The target is a toxin from Phyllobacteriaceae.

Target sequence: MAHRIRLRPRARADMLDIWKYVAAENERAAEKIIARINDVFLLLASEPEAGRRRSELSEGLRSFPAGSYVVFYEVREKTVDIVRVVSGYRDITGDLMNE

Starting nanobody, numbered sequentially along the chain: QVQLQESGGGLVQAGGSLKLSCTASGLISYIVSMGWFRQIARKKREFVASIFFIGGVTNYLDSVKGRFIISRDDAKNTLYLQMNSLKPEDTAVYYCAALGNVGPNDTTDYEVYWGQGTQVTVSS

Folding the sequences together gives this model.
Amino acid sequence: MAHRIRLRPRARADMLDIWKYVAAENERAAEKIIARINDVFLLLASEPEAGRRRSELSEGLRSFPAGSYVVFYEVREKTVDIVRVVSGYRDITGDLMNE
Amino acid sequence: QVQLQESGGGLVQAGGSLKLSCTASGLISYIVSMGWFRQIARKKREFVASIFFIGGVTNYLDSVKGRFIISRDDAKNTLYLQMNSLKPEDTAVYYCAALGNVGPNDTTDYEVYWGQGTQVTVSS
């Protein structure tokens, strides 16, 4: 049984922010970034444990790169919960999970 | 619900070509991307190629770039993978996958749909 992909509210906000930020300058670039992130969602649904463990940030957390962005997620019984999608240029700390 | 039906797998000699097809049916209007994955025996599935429906953006696994071409026929709701210059290491079960945004009122989830897989065997 393949996992469903569930975006937590903050991750949904992250995706909208990415679109707004990038599309303001170049809609084609925004399409490419969203496409890359969607590719990662497909991969994680098939291989939920493909991402690097990030227990130092939060128990059960994993991360997987999507170009210059990083997808943070947790694996549940029937879903992959997307916790955050953030620029790889940010300082990644435990505070990220509380924003 | 979305159903994916794959075809086109088989046995081919190294250097040869195959074209895989994946026809989508059901509630297909919510599909936002489709792609191909493959699974070599006793290994995890790996991404091969994808197409994002907005803008037609394609992506490929590095080892297949220049050899495989993903395409879509919107009128037939069919995804294709043209596989050229096949190598024994391309031997795998190939799966069609689709990512669908769940319903007009639920933009926070994606359903993931898989075909049953089609075997591609490349002999040396």
């Amino acid at each position: 049984m393949a996992h469903r992909i569930r975006l937590r509210p903050r991750a949904r906000a992250d995706m909208l922010d990415i679109w707004k930020y990038v599309a303001a300058e170049n809609e084609r670039a925004a399409e490419k970034i969203i496409a890359r992130i969607n590719d990662v969602f497909l991969l994680l649904a098939s291989e939920p444990e493909a991402g690097r463990r990030r227990s130092e940030l939060s128990e059960g957390l994993r991360s997987f790169p999507a170009g210059s962005y990083v997808v943070f997620y947790e694996v549940r019984e029937k879903t992959v919960d997307i916790v955050r999608v953030v620029s790889g240029y940010r300082d990644i700390t435990g505070d990220l999970m509380n924003e | 619900q979305v159903q994916l039906q794959e075809s086109g797998g088989g046995l081919v000699q190294a250097g040869g070509s195959l074209k895989l097809s994946c026809t989508a049916s059901g509630l297909i209007s919510y599909i936002v991307s489709m792609g191909w994955f493959r699974q070599i025996a006793r290994k995890k599935r790996e991404f091969v190629a994808s197409i994002f429906f907005i803008g037609g953006v394609t992506n490929y696994l590095d080892s297949v770039k220049g050899r495989f071409i993903i395409s879509r026929d919107d009128a037939k709701n069919t995804l294709y993978l043209q596989m050229n210059s096949l190598k024994p290491e391309d031997t795998a079960v190939y799966y069609c996958a689709a990512l669908g945004n769940v319903g007009p009122n639920d933009t926070t989830d994606y359903e993931v749909y898989w075909g049953q897989g089609t075997q591609v065997t490349v002999s040396s």

Every structure and every effect on binding described here came from a computational prediction, and none was measured.

The first design made the swaps V57P+D109A+Y110W in the binder. V57, in CDR2, had rested against target E31, K32 and A35. In CDR3, D109 had lain against target R4 and R6, while Y110 had formed a backbone hydrogen bond with target I5 and packed against I5, L7 and F41. With these swaps on the binder, predicted binding was far down from the starting design. No reliable pose emerged, so the new contacts were unknown. Proline restricts the backbone, alanine removes a negative charge beside arginines, and tryptophan needs extra room. Any of these could have been responsible.

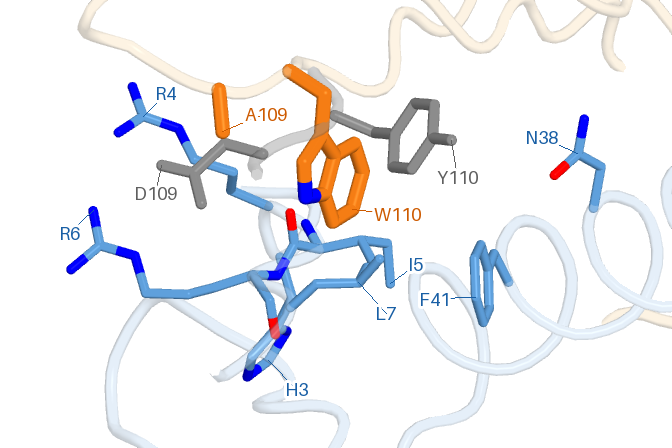
Y110W and D109A are overlaid on the earlier pose near target R4, I5, R6, L7 and F41, with old side chains gray, new ones orange and target residues blue. In every panel, a dashed line is a polar contact in that particular model; the text goes by what most predictions agree on, which may be fewer bonds.

N59R+L99F, also made on the starting design, changed both loops. N59 in CDR2 had hydrogen-bonded to target D39, and L99 in CDR3 had sat against N38, F41 and L42 on a target helix. Predicted affinity was greatly diminished versus the start, and the binder could not be placed with confidence. Arginine might seem a natural partner for aspartate, but it is much longer than asparagine and may have brought its charge too near target R36. Phenylalanine may also have fitted poorly in the leucine's space.

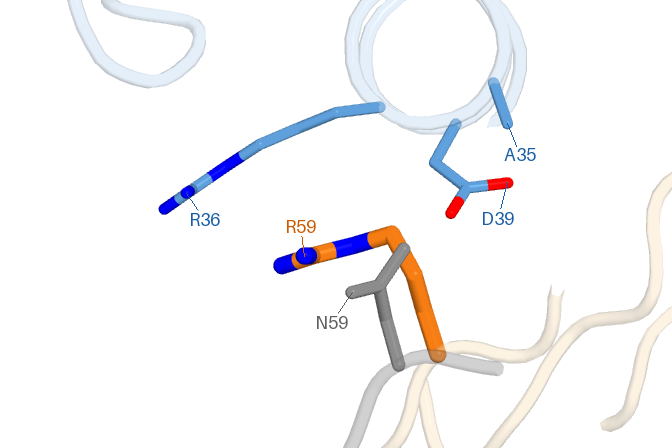
N59R is shown with target A35, R36 and D39.

The next design was S50N+F52Y+Y110L. In CDR2, S50 had hydrogen-bonded to target D39 and F52 had covered target I34, A35 and N38. Y110 had occupied the hydrophobic patch of target I5, L7 and F41. Modelled binding by this variant trailed far behind that of the start, with no dependable pose. Leucine may have filled the patch less well than a ring, or asparagine may have been too large to replace serine.

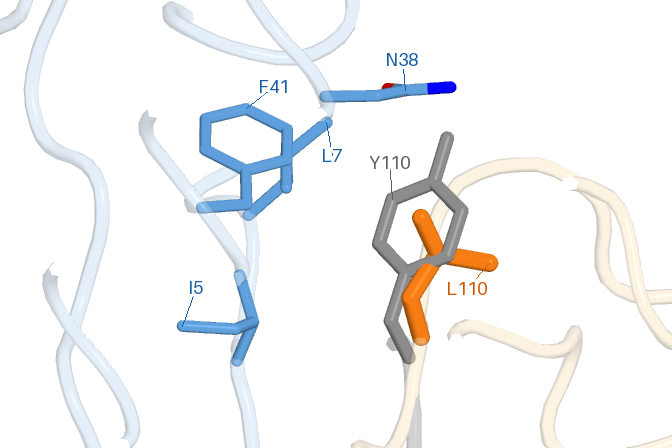
Y110L is overlaid on the earlier pose beside target I5, L7, N38 and F41.

G55A+D109R replaced a CDR2 glycine whose backbone had hydrogen-bonded to target R28, along with the aspartate beside target R4 and R6. For this mutant, computed target binding was sharply diminished. Its contacts could not be assigned, but placing an arginine among the target's own arginines plausibly caused repulsion.

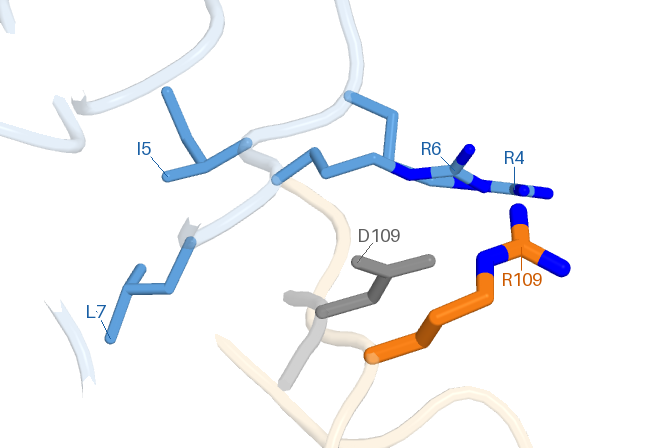
D109R is overlaid on the earlier pose along target R4, I5, R6 and L7.

N59R+A98V changed the binder's hydrogen-bonding partner for target D39 at position 59, plus a CDR3 alanine that had only grazed target L42. This pair sent predicted binding far down from the start and left the pose uncertain. N59R had now appeared in two poor designs, which cast suspicion on it, although it was never tested alone.

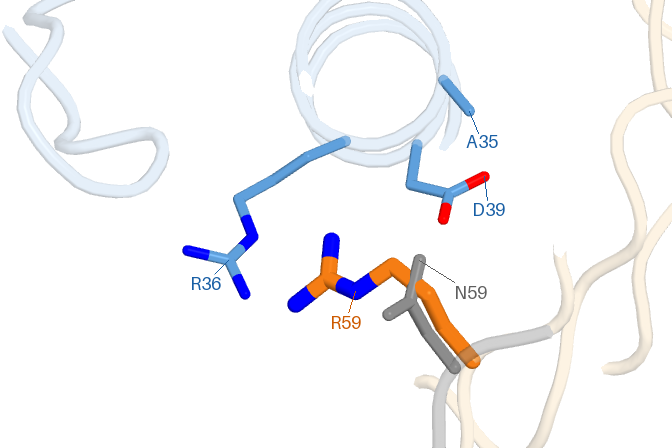
N59R appears beside target A35, R36 and D39.

G55F+A98K+L99F enlarged three binder residues. G55 had bonded through its backbone to target R28, A98 had brushed target L42, and L99 had pressed against target N38, F41 and L42. Expected affinity fell steeply versus the start. No trustworthy arrangement was found. The added bulk may have crowded the helix, and a lysine near hydrophobic target L42 could have been costly to bury.

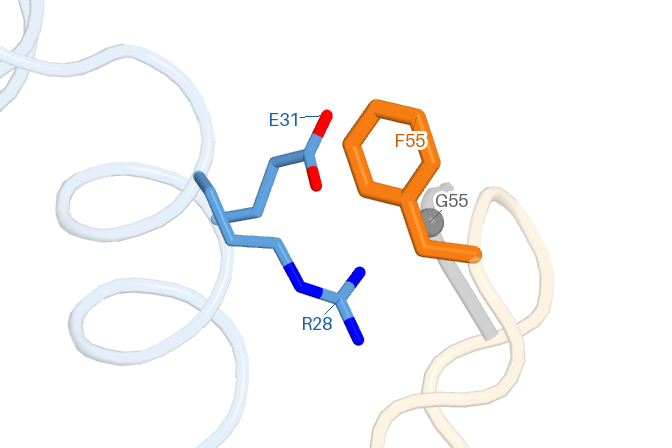
G55F is overlaid on the earlier pose near target R28 and E31.

In I54N+G56L+V112I, the CDR2 residue I54 had touched target E31, its neighbor G56 had made no lasting contact, and V112 in CDR3 had touched target A45. Predicted binding by the variant fell well short of that of the start, a large loss. Without a reliable pose, the contacts offered no explanation.

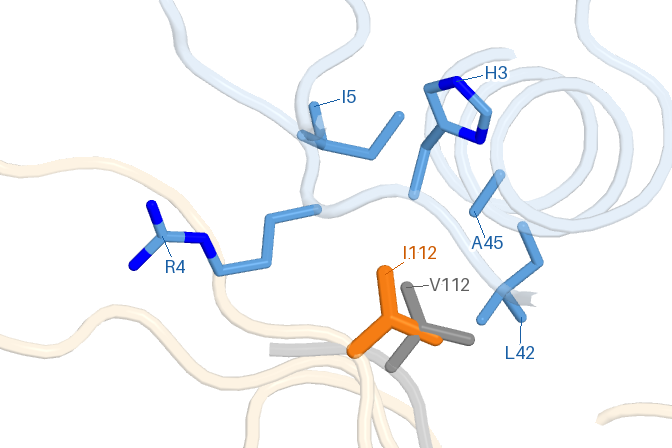
V112I is shown with target H3, R4, I5, L42 and A45.

G56V+D109K altered the same glycine, which lacked a steady partner, and the aspartate next to target R4 and R6. The mutant's modelled binding was severely diminished, and its placement was unresolved. Designs with alanine, arginine or lysine at binder position 109 had all fared badly. Each carried other swaps, but the pattern suggested that this basic target strand favored an acidic neighbor.

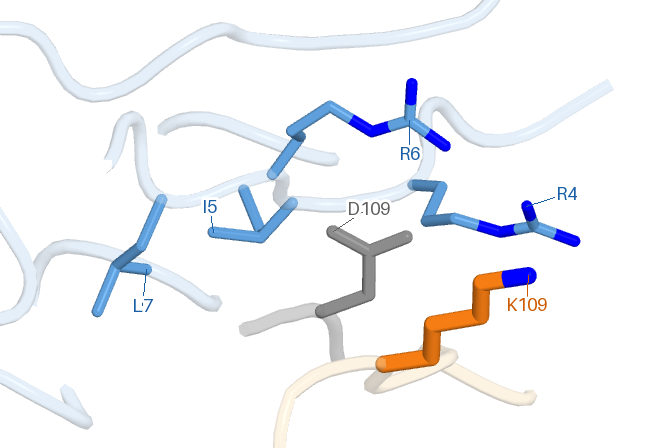
D109K is overlaid on the earlier pose beside target R4, I5, R6 and L7.

T107D+Y110R lay wholly within CDR3. T107 had made only glancing contact with target R12, whereas Y110 had nestled against target I5, L7 and F41. With these swaps, computed binding was far down from the start, which remained the best design so far. No firm pose was obtained. A charged arginine probably suited the hydrophobic patch poorly, whatever attraction the new aspartate had for target R12.

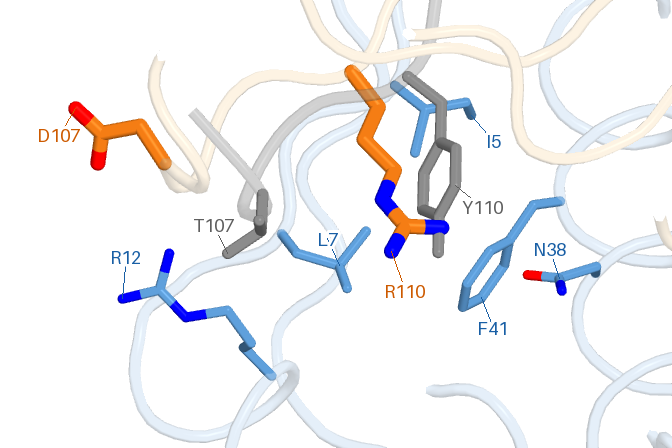
Y110R and T107D are shown with target I5, L7, R12 and F41.

F52Y+Y110F added a hydroxyl to the ring lying on target I34, A35 and N38, and removed one from the ring lying on target I5, L7 and F41. Predicted affinity improved over the start, and both swaps were carried forward. Y52 still covered target I34 and A35, though no longer N38. F110 kept the tyrosine's packing and its backbone bond to target I5. Elsewhere, binder V102 gained contact with target R4, and binder V112 with target L42. Keeping both rings likely preserved the fit while allowing small adjustments, but neither swap could be credited alone.

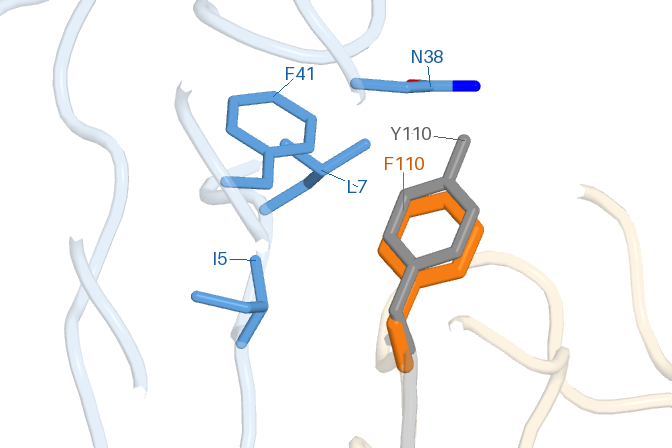
Y110F is shown against target I5, L7, N38 and F41.

I54R+V57I+E111D was built on that design. There, I54 had only skimmed target E31, V57 had rested on target E31, K32 and A35, and E111 in CDR3 had formed a salt bridge with target R4. Modelled binding by this variant surpassed that of the best design so far, and all three swaps were kept.

R54 formed salt bridges with target E27 and E31 and lay against W19. I57 extended the valine's contacts to target R28, and D111 retained the bridge to target R4. Binder N59 gained a hydrogen bond to target R36 and binder L99 regained contact with target F41, while binder D109 lost a salt bridge to target R6. Matching a positive side chain to an acidic patch was a likely contributor, though the larger isoleucine may also have helped.

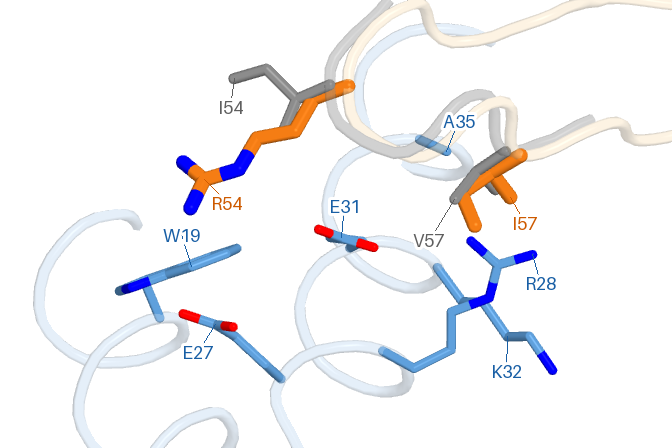
V57I and I54R are shown with target W19, E27, R28, E31, K32 and A35.

R54L+L99V exchanged the arginine that had met target W19, E27 and E31, and shortened the leucine on target N38, F41 and L42. For this mutant, predicted binding was greatly diminished against the best design so far, and no credible pose remained. Leucine cannot form salt bridges, and valine may have failed to reach the helix. Since earlier designs had held a pose with isoleucine at 54, lost charge was probably not the whole explanation.

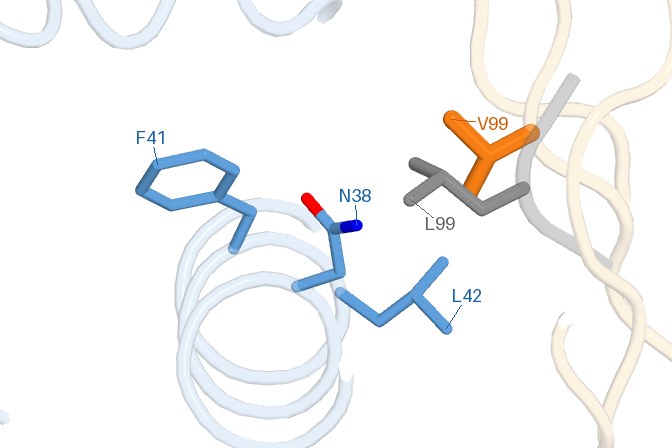
L99V is shown beside target N38, F41 and L42.

S33T+D106G changed a CDR1 serine that had lightly touched target N38 and L42, and a CDR3 aspartate with no consistent target contact. These swaps brought computed binding up from the best design so far, and both were carried forward. T33 hydrogen-bonded to target N38 and packed against it, while G106 still had no steady partner. Binder A97 gained contact with target L42 as binder V112 lost it. Threonine's extra methyl group may have filled a gap and oriented the hydroxyl, although glycine could also have helped by letting CDR3 relax.

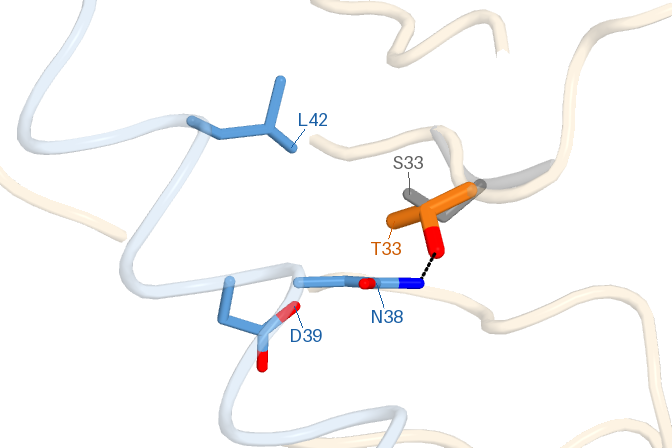
S33T is shown with target N38, D39 and L42.

R54Y+L99H put rings in place of the arginine facing target W19, E27 and E31 and the leucine facing target N38, F41 and L42. Expected affinity dropped far below that of the best design so far, with no settled pose. Tyrosine lacks the charge for salt bridges, and histidine is polar for so hydrophobic a site. Every design replacing L99, whether with phenylalanine, valine or histidine, had done badly, suggesting that leucine's particular shape mattered.

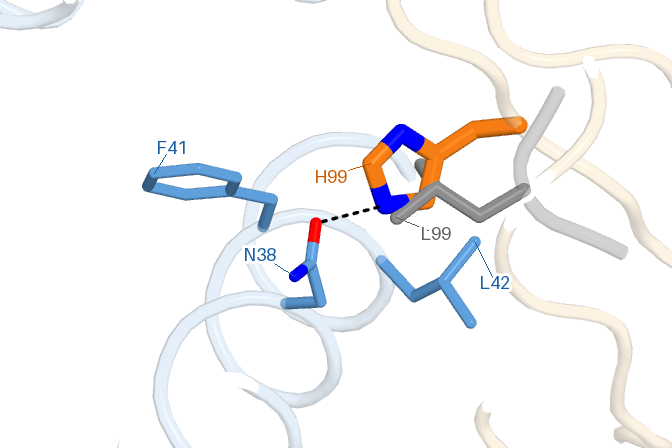
L99H appears next to target N38, F41 and L42.

In V32I+T108I+D111N, the CDR1 residue V32 had scarcely reached target N38. In CDR3, T108 had leaned on target R12 and D111 had formed a salt bridge with target R4. Predicted binding by the variant lagged far behind that of the best design so far. I32 and I108 made much the same contacts as their predecessors, but N111 only grazed target R4, and binder A97 lost its packing on target L42. Asparagine resembles aspartate in size but has no charge, so the missing salt bridge was the most evident candidate for the loss.

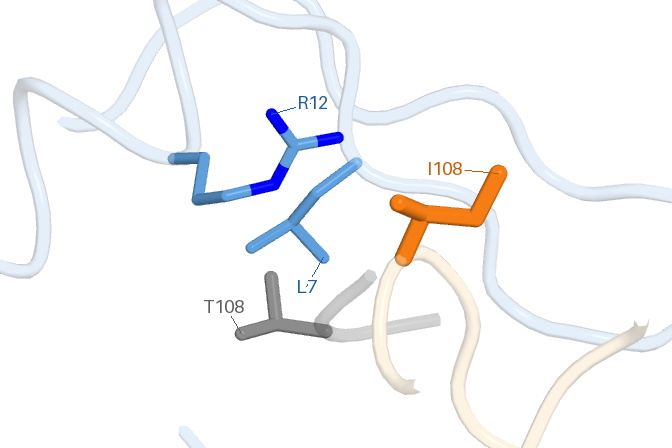
T108I is shown with target L7 and R12.

N59W+A97S+T108M replaced residues that had hydrogen-bonded to target D39, packed against target L42 and touched target R12, respectively. This mutant's modelled binding was heavily diminished against the best design so far. W59 lay on target R36 without the bond to D39, S97 hardly met target L42, and M108 shifted to target L7 and M15. Binder D109 gained a salt bridge to target R12, while binder T33 lost its packing on target N38. The new contacts apparently did not repay those lost along the helix.

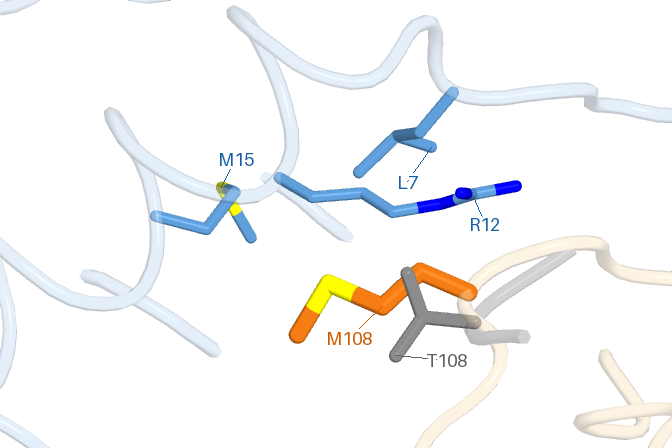
T108M is shown with target L7, R12 and M15.

G55T+F110Y replaced the glycine bonded to target R28 and restored the hydroxyl on the ring against target I5, L7 and F41. With these swaps on the binder, predicted binding was about flat versus the best design so far, and neither was kept. T55 touched target E31 instead of bonding to R28, and Y110 reproduced the phenylalanine's contacts. Binder Y52 gained a hydrogen bond to target E31, while binder R54 lost contact with target W19. Unless opposing effects cancelled, either ring served at 110 and glycine was not essential at 55.

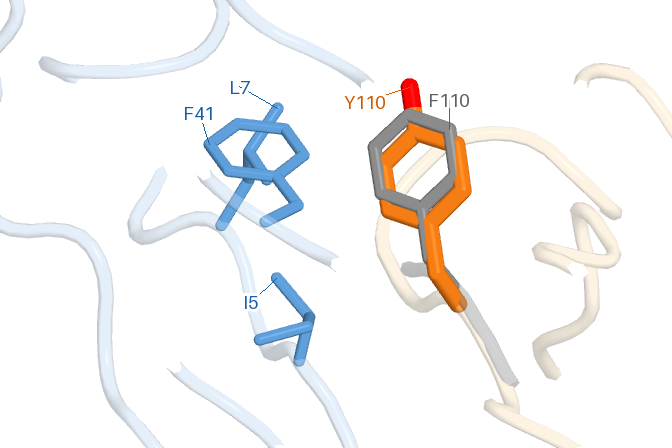
F110Y is shown against target I5, L7 and F41.

The best design overall carried S33T+F52Y+I54R+V57I+D106G+Y110F+E111D. It was predicted to bind far better than the start, with a confidently modelled interface.

Final sequence: QVQLQESGGGLVQAGGSLKLSCTASGLISYIVTMGWFRQIARKKREFVASIYFRGGITNYLDSVKGRFIISRDDAKNTLYLQMNSLKPEDTAVYYCAALGNVGPNGTTDFDVYWGQGTQVTVSS

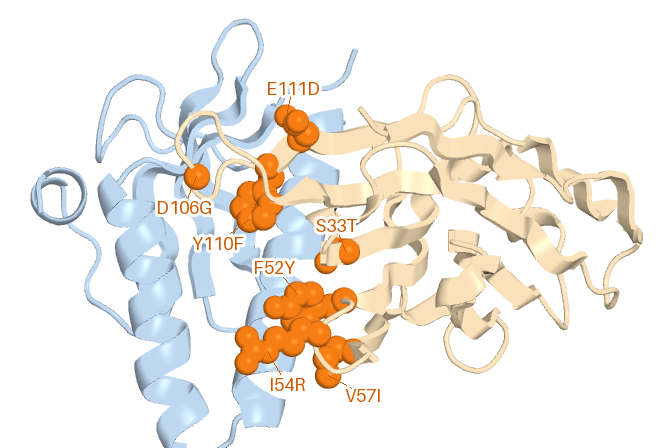
The whole final complex is shown with the target pale blue, the binder pale orange and the side chains that differ from the start as orange spheres.

Because swaps were always made in groups, the preferences at single positions remained inferences. Along the target strand from R4 to L7, the predictions favored acidic binder residues at 109 and 111. Between them they favored phenylalanine or tyrosine at 110, pairing with the backbone of target I5 and covering I5, L7 and F41.

On the target helix, they favored binder L99 and A97 against the hydrophobic surface around L42, supported by framework F37. Compact polar binder residues supplied the hydrogen bonds, T33 to target N38, and S50 and N59 to target D39. Farther along, the favored binder had an aromatic ring at 52 over target I34 and A35, a branched hydrophobic residue at 57, and arginine at 54 facing target E27 and E31.

The predictions argued against neutral or positive residues at binder positions 109 and 111, bulky ones at 59, replacements for L99 or R54, and tryptophan, leucine or arginine at 110. Overall they favored small changes that preserved the existing packing, together with charges opposite to those on the nearby target surface.